# An antibody Fv against a cyanobacterial LytR/CpsA/Psr protein

The target was a LytR/CpsA/Psr regulator C-terminal domain-containing protein from Cyanophyceae, possibly a single domain of it: MIVMVSGSRCIQELPTPAIISLNKIIELEFKVILGDAPGVDNLVQQYLKSQGYQNVTVYYAMFNGNGKPRNSNGFKTVGVYGNYVDRDQQMCAIANYGLAIWDGKSRGTAANIQRVKRTKVIFA

The starting binder was this antibody Fv: VH: EVQLVQSGAEVKKPGASVKVSCKASGYTSDFLRMHWVRQAPGQGLEWIGGIKPATGETIYRRKFQGRVTMTADTSTSTVYMELSSLRSEDTAVYYCARRRDIEIAYWGQGTLVTVSS VL: DVQVTQSPSSLSASVGDRVTITCRSSQSLLVFDFIIVLSWYLHKPGKAPQLLIYEGSKRASGVPDRFSGSGSGTDFTLTISSLQPEDFATYYCMQTQLGPITFGQGTKVEIK

A model of the two together, with the target as the first chain:
């Protein structure tokens, strides 16, 4: 069971409902896939690391076949050839569920909510 | 297809220990927890605990804490459950079981452990 | 810990009868707004438990369509629409949450 976690870059702390949802993911032993961006991606990585949860893979974009993850916090990484849209499409294609922590504005998170059929949305 | 094969029936005296094995074949993941469940005669199903083979991480039902030890040998795809200080009420059929997603879908054939004086 | 309680503890029925078994949870079993962490099992002496229903209402592979599950939140129902001779067994509901697994007490379905 694979959960794609996504969210807005401007969010500075995870709301309580997001923490509750992440704790359920840990207990259900879901594989977590997420991006390398600042904001939600990095905050979720830091939280999962603090809980000792290792079933996490960080995806990043390899523009022109090059690149490094912006934030990985020691997790396994996968580079995706292409831009950030290509990365997100690949992640959404393999996800069974989504968890989105969204400011209600960011377009990347909005697109991922549409791509993953069963996504829980938490406004922050 | 995942298959779980357990070791054979055992007869033990009170105070002894028993170690039951469960070997997985087919597609498996060492990151998924293997569970142990028992049924005593005339009783319902009772969860004992579980182990993640890849990390050795265990979780035990409080009732069994201190008497149960679960271990894994990933080179043979085998997990073990050892129950010590056996009592007559530990007489049961012991099952290993594994998740497919969130539900337990794969069960071993069961191992009868009889504790008699 | 989450407790699940079954009703009835036993029942007597004839082949062809409709049988209904209920399971009540001490806490909601709906996670992520759409995932139900409740399953139903059939168990016969000398055999491993058999998964019947998962996620509250989904039939496992190879399970006949006379078995159905319903409910959400804390109250769940297993229905056997027309009882067959092979359906005389003990039925369990089970939940998975926060690591500990909890089974209901069981419902023994006996031939009348």
């Amino acid at each position: 069971m694979i959960v794609m976690v996504s969210g807005s870059r401007c969010i500075q702390e995870l709301p309580t409902p997001a923490i509750i949802s992440l704790n359920k993911i840990i207990e259900l032993e879901f594989k977590v896939i997420l991006g390398d961006a600042p904001g939600v991606d990095n905050l979720v990585q830091q939280y999962l690391k603090s809980q000792g949860y290792q079933n996490v893979t960080v995806y990043y974009a390899m523009f022109n076949g090059n690149g490094k993850p912006r934030n990985s916090n020691g997790f396994k990484t996968v580079g995706v050839y292409g831009n950030y849209v290509d990365r997100d499409q690949q992640m959404c294609a393999i996800a069974n569920y989504g968890l989105a922590i969204w400011d209600g504005k960011s377009r990347g998170t909005a697109a991922n909510i549409q791509r993953v059929k069963r996504t829980k949305v938490i406004f922050a | 297809e995942v298959q779980l094969v357990q070791s054979g029936a055992e007869v033990k005296k009170p105070g002894a220990s028993v170690k039951v094995s469960c070997k997985a074949s087919g597609y498996t993941s060492d990151f998924l927890r293997m569970h142990w469940v028992r049924q005593a005669p005339g009783q319902g199903l009772e969860w004992i605990g579980g182990i993640k083979p890849a990390t050795g991480e265990t979780i035990y039902r409080r009732k069994f804490q201190g008497r149960v030890t679960m271990t894994a040998d990933t080179s043979t795809s085998t997990v073990y459950m050892e129950l010590s200080s056996l009592r007559s009420e530990d007489t049961a059929v012991y099952y290993c079981a594994r998740r497919r997603d969130i539900e337990i879908a794969y069960w071993g054939q069961g191992t009868l452990v009889t504790v008699s004086s | 810990d989450v407790q699940v309680t079954q009703s009835p503890s036993s029942l007597s029925a004839s082949v062809g009868d409709r049988v209904t078994i209920t399971c009540r949870s001490s806490q909601s079993l709906l996670v992520f707004d759409f995932i139900i962490v409740l399953s139903w099992y059939l168990h016969k002496p000398g055999k491993a438990p058999q998964l019947l229903i998962y996620e509250g209402s989904k039939r496992a592979s190879g399970v006949p369509d006379r078995f159905s599950g319903s409910g959400s939140g804390t109250d769940f129902t297993l229905t056997i629409s027309s009882l067959q001779p092979e359906d005389f067994a003990t039925y369990y509901c089970m939940q998975t949450q926060l690591g500990p697994i909890t089974f209901g007490q069981g419902t023994k379905v006996e031939i009348k």

The site combined a hydrophobic patch around target Met1, Leu28, Phe30 and Tyr97 with acidic Glu27 and Glu29, basic Lys24, Arg118 and Lys120, and a polar stretch from Gln51 to Asn55. All structures and binding outcomes here were computed, not measured. Numbering runs sequentially along each chain; binder residues carry VH or VL, and unlabelled residues are the target's.

## The acidic pair and its neighbours

We began with VH Asp30Thr/Lys52Arg and VL Gly99Arg. Of the old residues, only VH Lys52 had a steady contact, lying against Glu29 in a salt bridge.

The combination was predicted to stabilize the complex and became the parent, the design on which further mutations were made. VH Arg52 kept the bridge, VH Thr30 found no steady partner, and VL Arg99 formed a salt bridge with Glu27. Engaging that second acid plausibly helped, though the mutations were not tested separately.

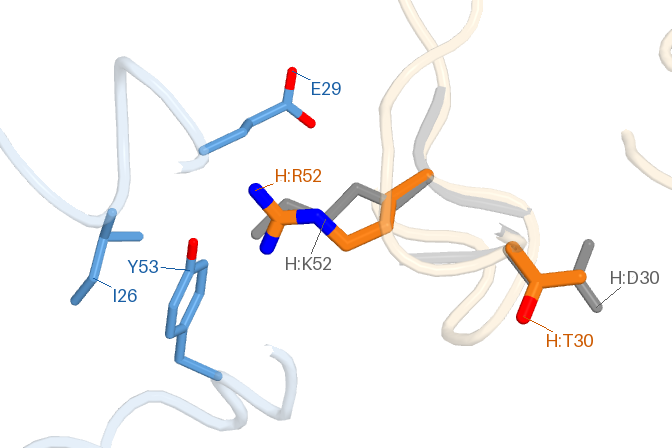
VH Asp30Thr/Lys52Arg near Ile26, Glu29 and Tyr53, with the old binder overlaid on the new pose, old side chains gray, new ones orange and target residues blue. The close-ups each come from a single predicted structure, whose polar contacts are dashed; the text follows the consensus of the predictions, so the two can differ.

Round two brought VH Arg99Trp and VL Phe32Val/Gln97Thr. VH Arg99 had touched Leu28 and paired with Glu29, VL Phe32 had nestled among Ser21, Lys24, Ile25 and Phe30, and VL Gln97 had grazed Lys24.

The prediction was a large destabilization, so the parent stayed. No reliable pose emerged, but shrinking so well-surrounded a phenylalanine may have left a gap.

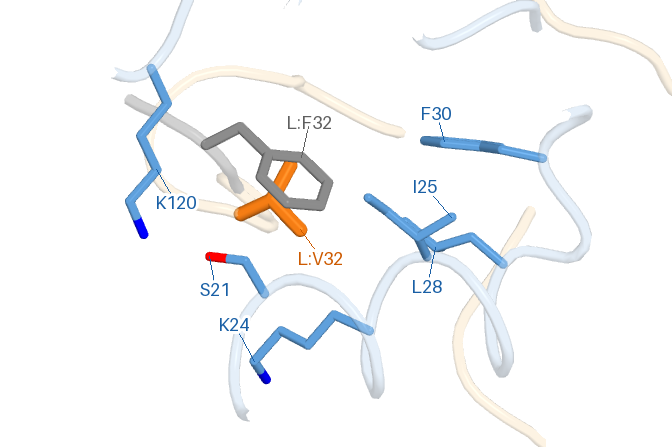
VL Phe32Val beside Ser21, Lys24, Ile25 and Phe30.

Next came VH Arg33Ala/Ala54Asn and VL Ile35Leu. VH Arg33 had held Glu29 by a salt bridge and a backbone hydrogen bond, VH Ala54 had scarcely reached Gln54, and VL Ile35 had rested on Phe30 and Tyr97.

This set was predicted to stabilize the complex and was carried forward. VH Ala33 kept the backbone bond, VH Asn54 hydrogen-bonded to Gln54, and VL Leu35 retained Tyr97. Glu29 lost its bridges to both VH 33 and VH 52, suggesting that it did not need a crowd of positive charges.

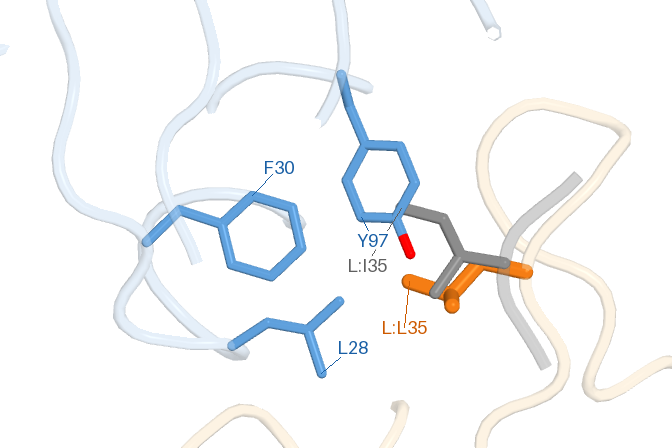
VL Ile35Leu beside Leu28, Phe30 and Tyr97.

Round four combined VH Arg99Gln/Ile102Leu with VL Val31Lys/Asp33Gly. VH Arg99 had spanned Glu27 to Glu29, VH Ile102 had touched Phe30, VL Val31 had met Lys24, and VL Asp33 had brushed Lys120.

The variant was predicted to destabilize the complex severely, gave no dependable pose and was dropped. Placing a lysine beside Lys24 could have caused repulsion.

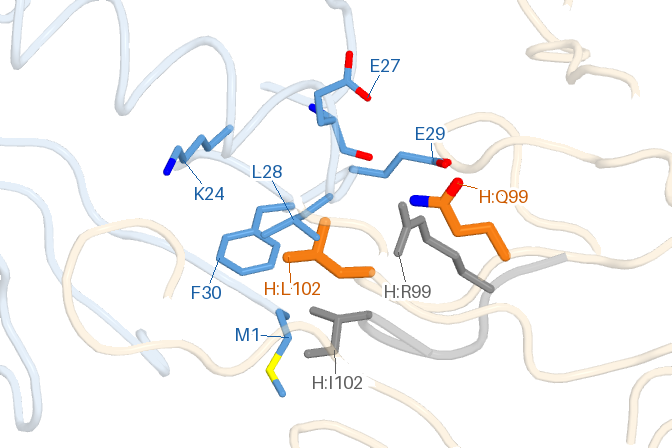
VH Arg99Gln/Ile102Leu, overlaid on the parent's pose, near Glu27, Leu28, Glu29 and Phe30.

## The CDR1 loops and their surroundings

In round five, VH Phe31Tyr/Leu32Ile accompanied VL Arg99Ala. VH Phe31 had lain against Gln54 and Asn55, VH Leu32 against Glu29, and VL Arg99 had paired with Glu27.

A much less stable complex was predicted, with no trustworthy pose, and the parent stood. Alanine could not preserve the Glu27 bridge, although the VH mutations may also have mattered.

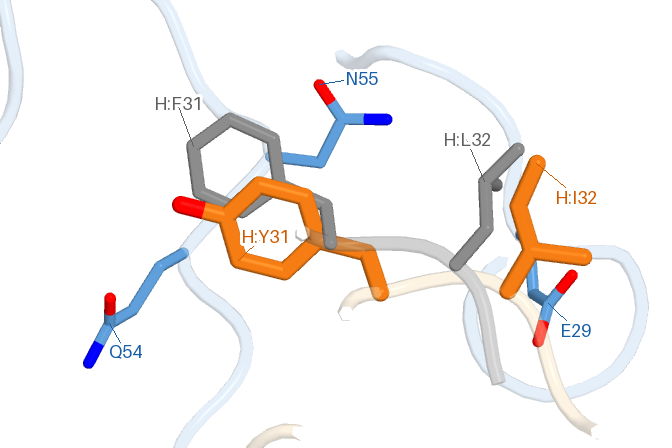
VH Phe31Tyr/Leu32Ile beside Glu29, Gln54 and Asn55.

Then came VH Ile102Thr with VL Phe34Gln/Leu35Ile. VH Ile102 had contacted Phe30, VL Phe34 had covered Tyr97 and Arg118, and VL Leu35 had shared Tyr97.

These were predicted to destabilize the complex greatly and were discarded. VL Gln34 hydrogen-bonded to Arg118, while VH Thr102 and VL Ile35 touched Phe30. Neither mutated VL residue now covered Tyr97, so the new polar bond perhaps failed to repay lost nonpolar packing.

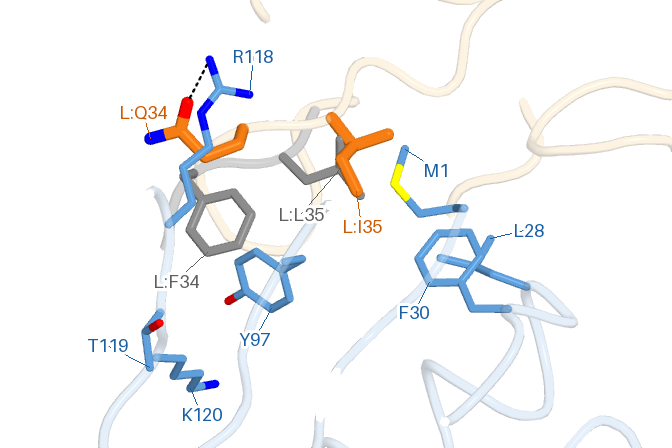
VL Phe34Gln/Leu35Ile near Phe30, Tyr97 and Arg118.

Round seven tried VH Arg52Lys and VL Phe32Gln/Glu55Arg. VL Phe32 had sat among Ser21, Lys24, Ile25, Phe30 and Lys120. VH Arg52 had only skimmed Ile26 and Glu29, as VL Glu55 had Met1 and Tyr97.

Predicted stability fell sharply, leaving the parent in place. The pose was uncertain, but a flexible, polar glutamine was probably a poor substitute for an enclosed ring.

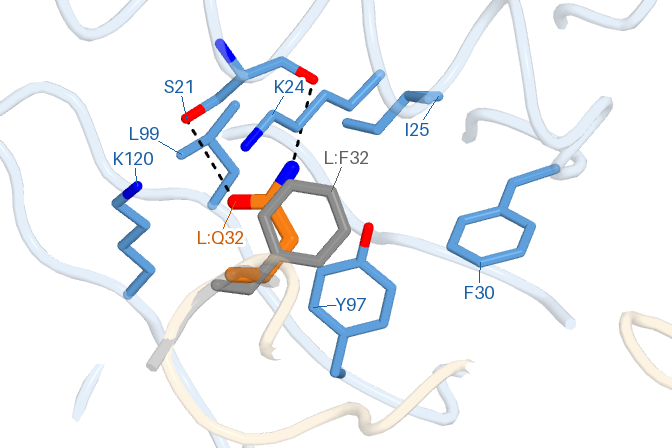
VL Phe32Gln among Ser21, Lys24, Ile25, Phe30 and Lys120.

## The CDR3 loops and the hydrophobic patch

Round eight introduced VH Ser29Asn/Arg99Tyr and VL Gln97Arg. VH Arg99 had bonded to the Glu27 backbone, touched Leu28 and bridged to Glu29. VL Gln97 had grazed Lys24 and Glu27, and VH Ser29 had lacked a steady partner.

Together they were predicted to stabilize the complex, giving a new parent. VH Tyr99 lay against Leu28 and Glu29, VL Arg97 made a backbone hydrogen bond with Lys24, and VH Asn29 stayed free. Elsewhere, VH Ile102 gained Leu28, and VH Asn54 switched to the Gly52 backbone. Packing and backbone bonds apparently compensated for the lost salt bridge. Tryptophan at VH 99 may earlier have been too bulky, or undone by its companion mutations.

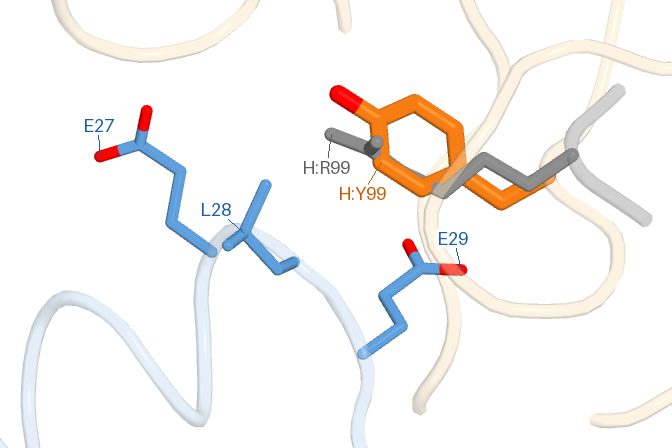
VH Arg99Tyr beside Glu27, Leu28 and Glu29.

VH Phe31His and VL Phe32Tyr/Asp33Trp followed. VH Phe31 had rested on Gln54 and Asn55, VL Phe32 had filled its niche by Ile25 and Phe30, and VL Asp33 had just reached Lys120.

Strong destabilization was predicted, without a credible pose, and none was kept. The niche may have had no room for a hydroxyl, though the histidine or the bulky tryptophan could equally have been responsible.

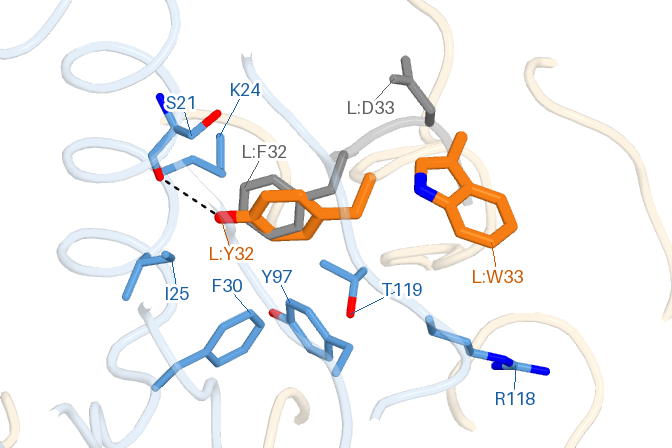
VL Phe32Tyr/Asp33Trp near Lys24, Ile25, Phe30 and Tyr97.

Round ten joined VH Ile102Thr to VL Arg97Gln/Ile101Leu. VH Ile102 had contacted Met1, Leu28 and Phe30, VL Arg97 had bonded to Lys24, and VL Ile101 had made no lasting contact.

The complex was predicted to be greatly destabilized, and the parent remained. VL Gln97 added a hydrogen bond to Lys24 and VL Leu101 stayed clear, but VH Thr102 kept only Phe30. Smaller and more polar, threonine probably covered the patch less well.

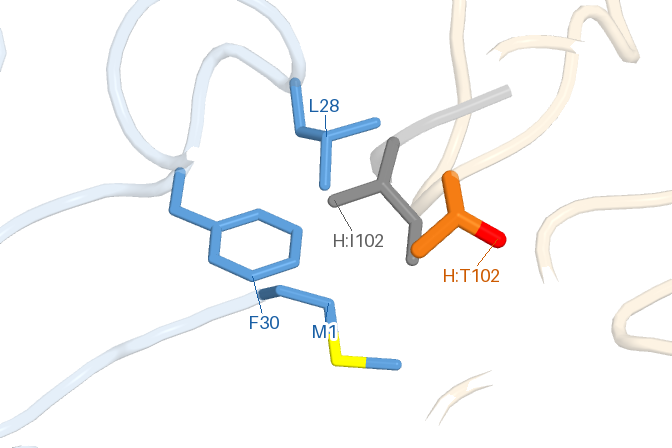
VH Ile102Thr beside Met1, Leu28 and Phe30.

## The polar stretch and the edges of the site

Round eleven made VH Asn54Leu/Thr55Tyr and VL Val31Lys. VH Asn54 had bonded to the Gly52 backbone, VH Thr55 had brushed Gln51 and Gly52, and VL Val31 had leaned on Lys24.

This was predicted to destabilize the complex and was set aside. The antibody adopted a different pose, with both new VH residues on Ile94 and VL Lys31 bonded to Gln114. Losing a hydrogen bond and adding positive charge near Lys24 may have disfavored the original arrangement.

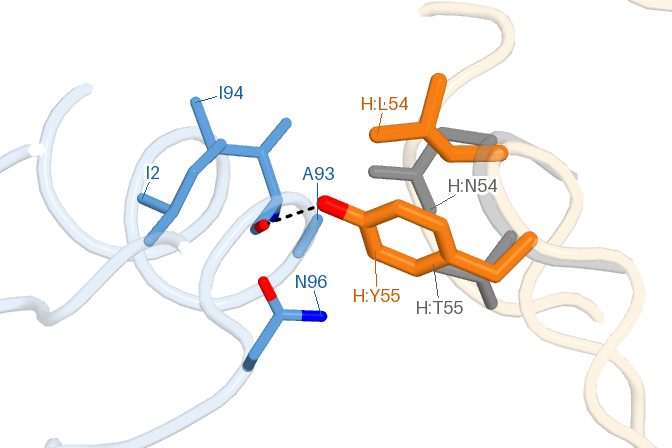
VH Asn54Leu/Thr55Tyr near Ala93, Ile94 and Asn96, with the old binder overlaid on the new pose.

Round twelve involved VH Glu57Arg and VL Leu30Ile/Glu55Met/Arg99Tyr. VL Glu55 had hydrogen-bonded to Tyr97 and VL Arg99 had bridged to Glu27, while the other two had no steady contacts.

The prediction was a stabilized complex, and this became the parent. VH Arg57 hydrogen-bonded to Gln51, VL Met55 settled against Met1, VL Tyr99 lay on Glu27, and VL Ile30 remained uninvolved. The added contacts plausibly helped, and Glu27 seemed to accept a large neutral neighbour in place of a charged one.

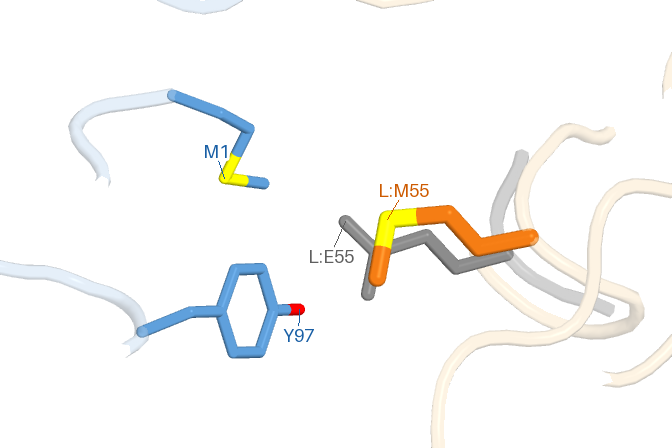
VL Glu55Met beside Met1 and Tyr97.

Next were VH Phe31Leu/Arg57Tyr and VL Val37Ile. VH Phe31 had stretched across Tyr53, Gln54 and Asn55, VH Arg57 had bonded to Gln51, and VL Val37 had touched Leu28.

They were predicted to destabilize the complex heavily and were not retained. VL Ile37 kept Leu28, but VH Leu31 merely grazed Gln54 and VH Tyr57 lost steady contact. A looser hold on the polar stretch was the likely cost.

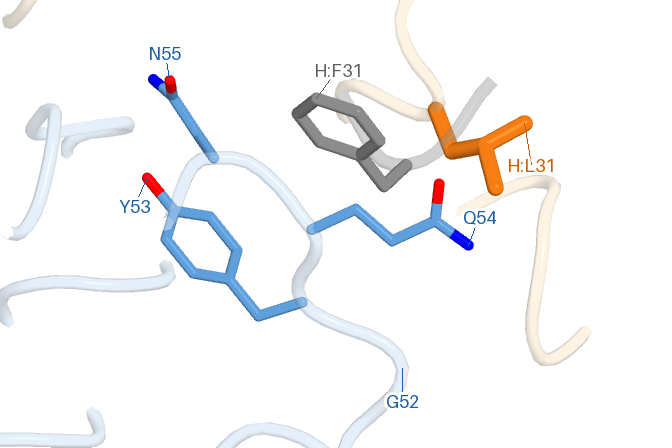
VH Phe31Leu near Tyr53, Gln54 and Asn55.

Round fourteen paired VH Phe31Tyr/Ala33Arg/Ile102Thr with VL Met55Glu. VH Phe31 had covered Tyr53 to Asn55, VH Ala33 had bonded to Glu29, VH Ile102 had spanned Met1, Leu28 and Phe30, and VL Met55 had touched Met1.

A large predicted destabilization left the parent unchanged. VH Tyr31 lost Tyr53, VH Arg33 kept the backbone bond without regaining a salt bridge, VH Thr102 held only Phe30, and VL Glu55 returned to Tyr97. Reduced packing around Met1 and Leu28 probably contributed.

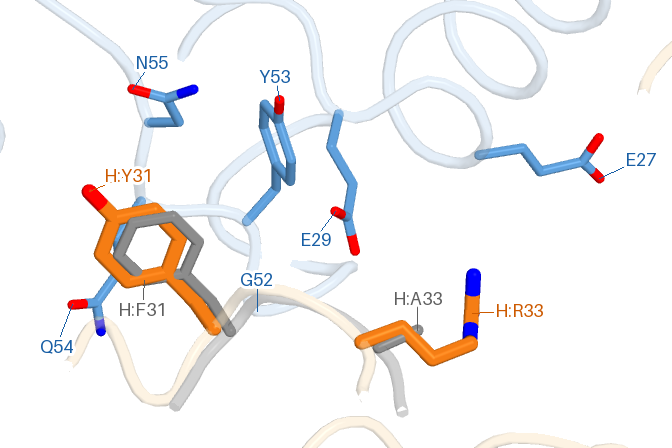
VH Phe31Tyr/Ala33Arg near Glu29, Tyr53, Gln54 and Asn55.

In round fifteen came VH Asn54His/Thr55Ala and VL Arg97Trp. VH Asn54 had bonded to Gly52, VH Thr55 had skimmed Gln51 and Gly52, and VL Arg97 had made its backbone bond with Lys24.

The set was predicted to destabilize the complex sharply and was dropped. VH His54 touched Gln54, VH Ala55 touched Gly52, and VL Trp97 kept its bond while lying against Lys24. However, the hydrogen bonds from VH 54 to Gly52 and VH Arg57 to Gln51 disappeared, and VH Tyr99 left Leu28, perhaps outweighing the new packing.

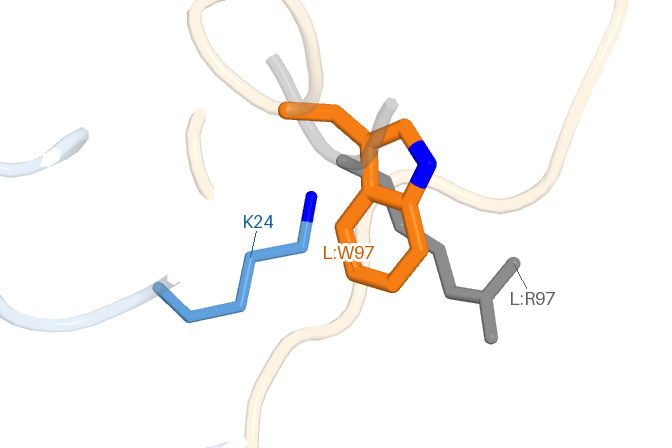
VL Arg97Trp beside Lys24.

## The interface as a whole

The best design came from round twelve and carried the mutations of rounds one, three, eight and twelve. Its interface was confidently modelled, and its complex was predicted to be far more stable than the starting one.

Its sequence was: VH: EVQLVQSGAEVKKPGASVKVSCKASGYTNTFLAMHWVRQAPGQGLEWIGGIRPNTGRTIYRRKFQGRVTMTADTSTSTVYMELSSLRSEDTAVYYCARYRDIEIAYWGQGTLVTVSS VL: DVQVTQSPSSLSASVGDRVTITCRSSQSLIVFDFLIVLSWYLHKPGKAPQLLIYMGSKRASGVPDRFSGSGSGTDFTLTISSLQPEDFATYYCMQTRLYPITFGQGTKVEIK

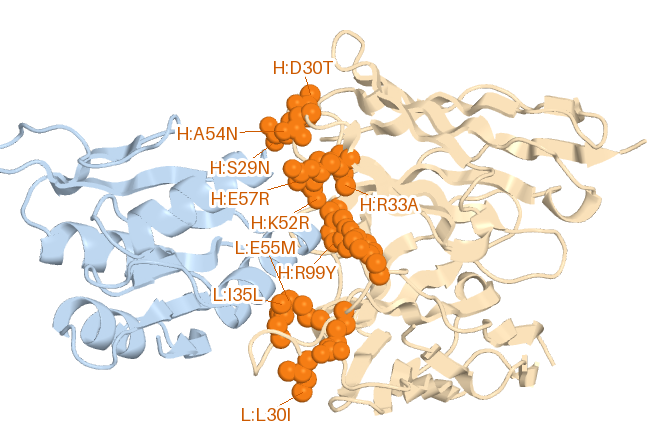
The final complex, with the target pale blue, the binder pale orange and side chains that differ from the start as orange spheres.

What did this target want? Mutations always came in groups, so each preference remained an inference. The predictions favored hydrophobic cover for the central patch: isoleucine at VH 102, tyrosine at VH 99, phenylalanines at VL 32 and VL 34, leucine at VL 35 and methionine at VL 55. Along Gln51 to Asn55, they favored phenylalanine at VH 31, with hydrogen bonds from VH Asn54 and VH Arg57. Salt bridges to the acidic pair appeared dispensable when tyrosines at VH 99 and VL 99 lay against it, supported by backbone bonds from VH Ala33 to Glu29 and from VL Thr96 and VL Arg97 to Lys24.

The predictions disfavored every variant that replaced VH Phe31, VH Ile102 or VL Phe32, even conservatively. They also argued against lysine at VL 31, beside Lys24, and against trading the hydrogen bonds along the polar stretch for extra bulk.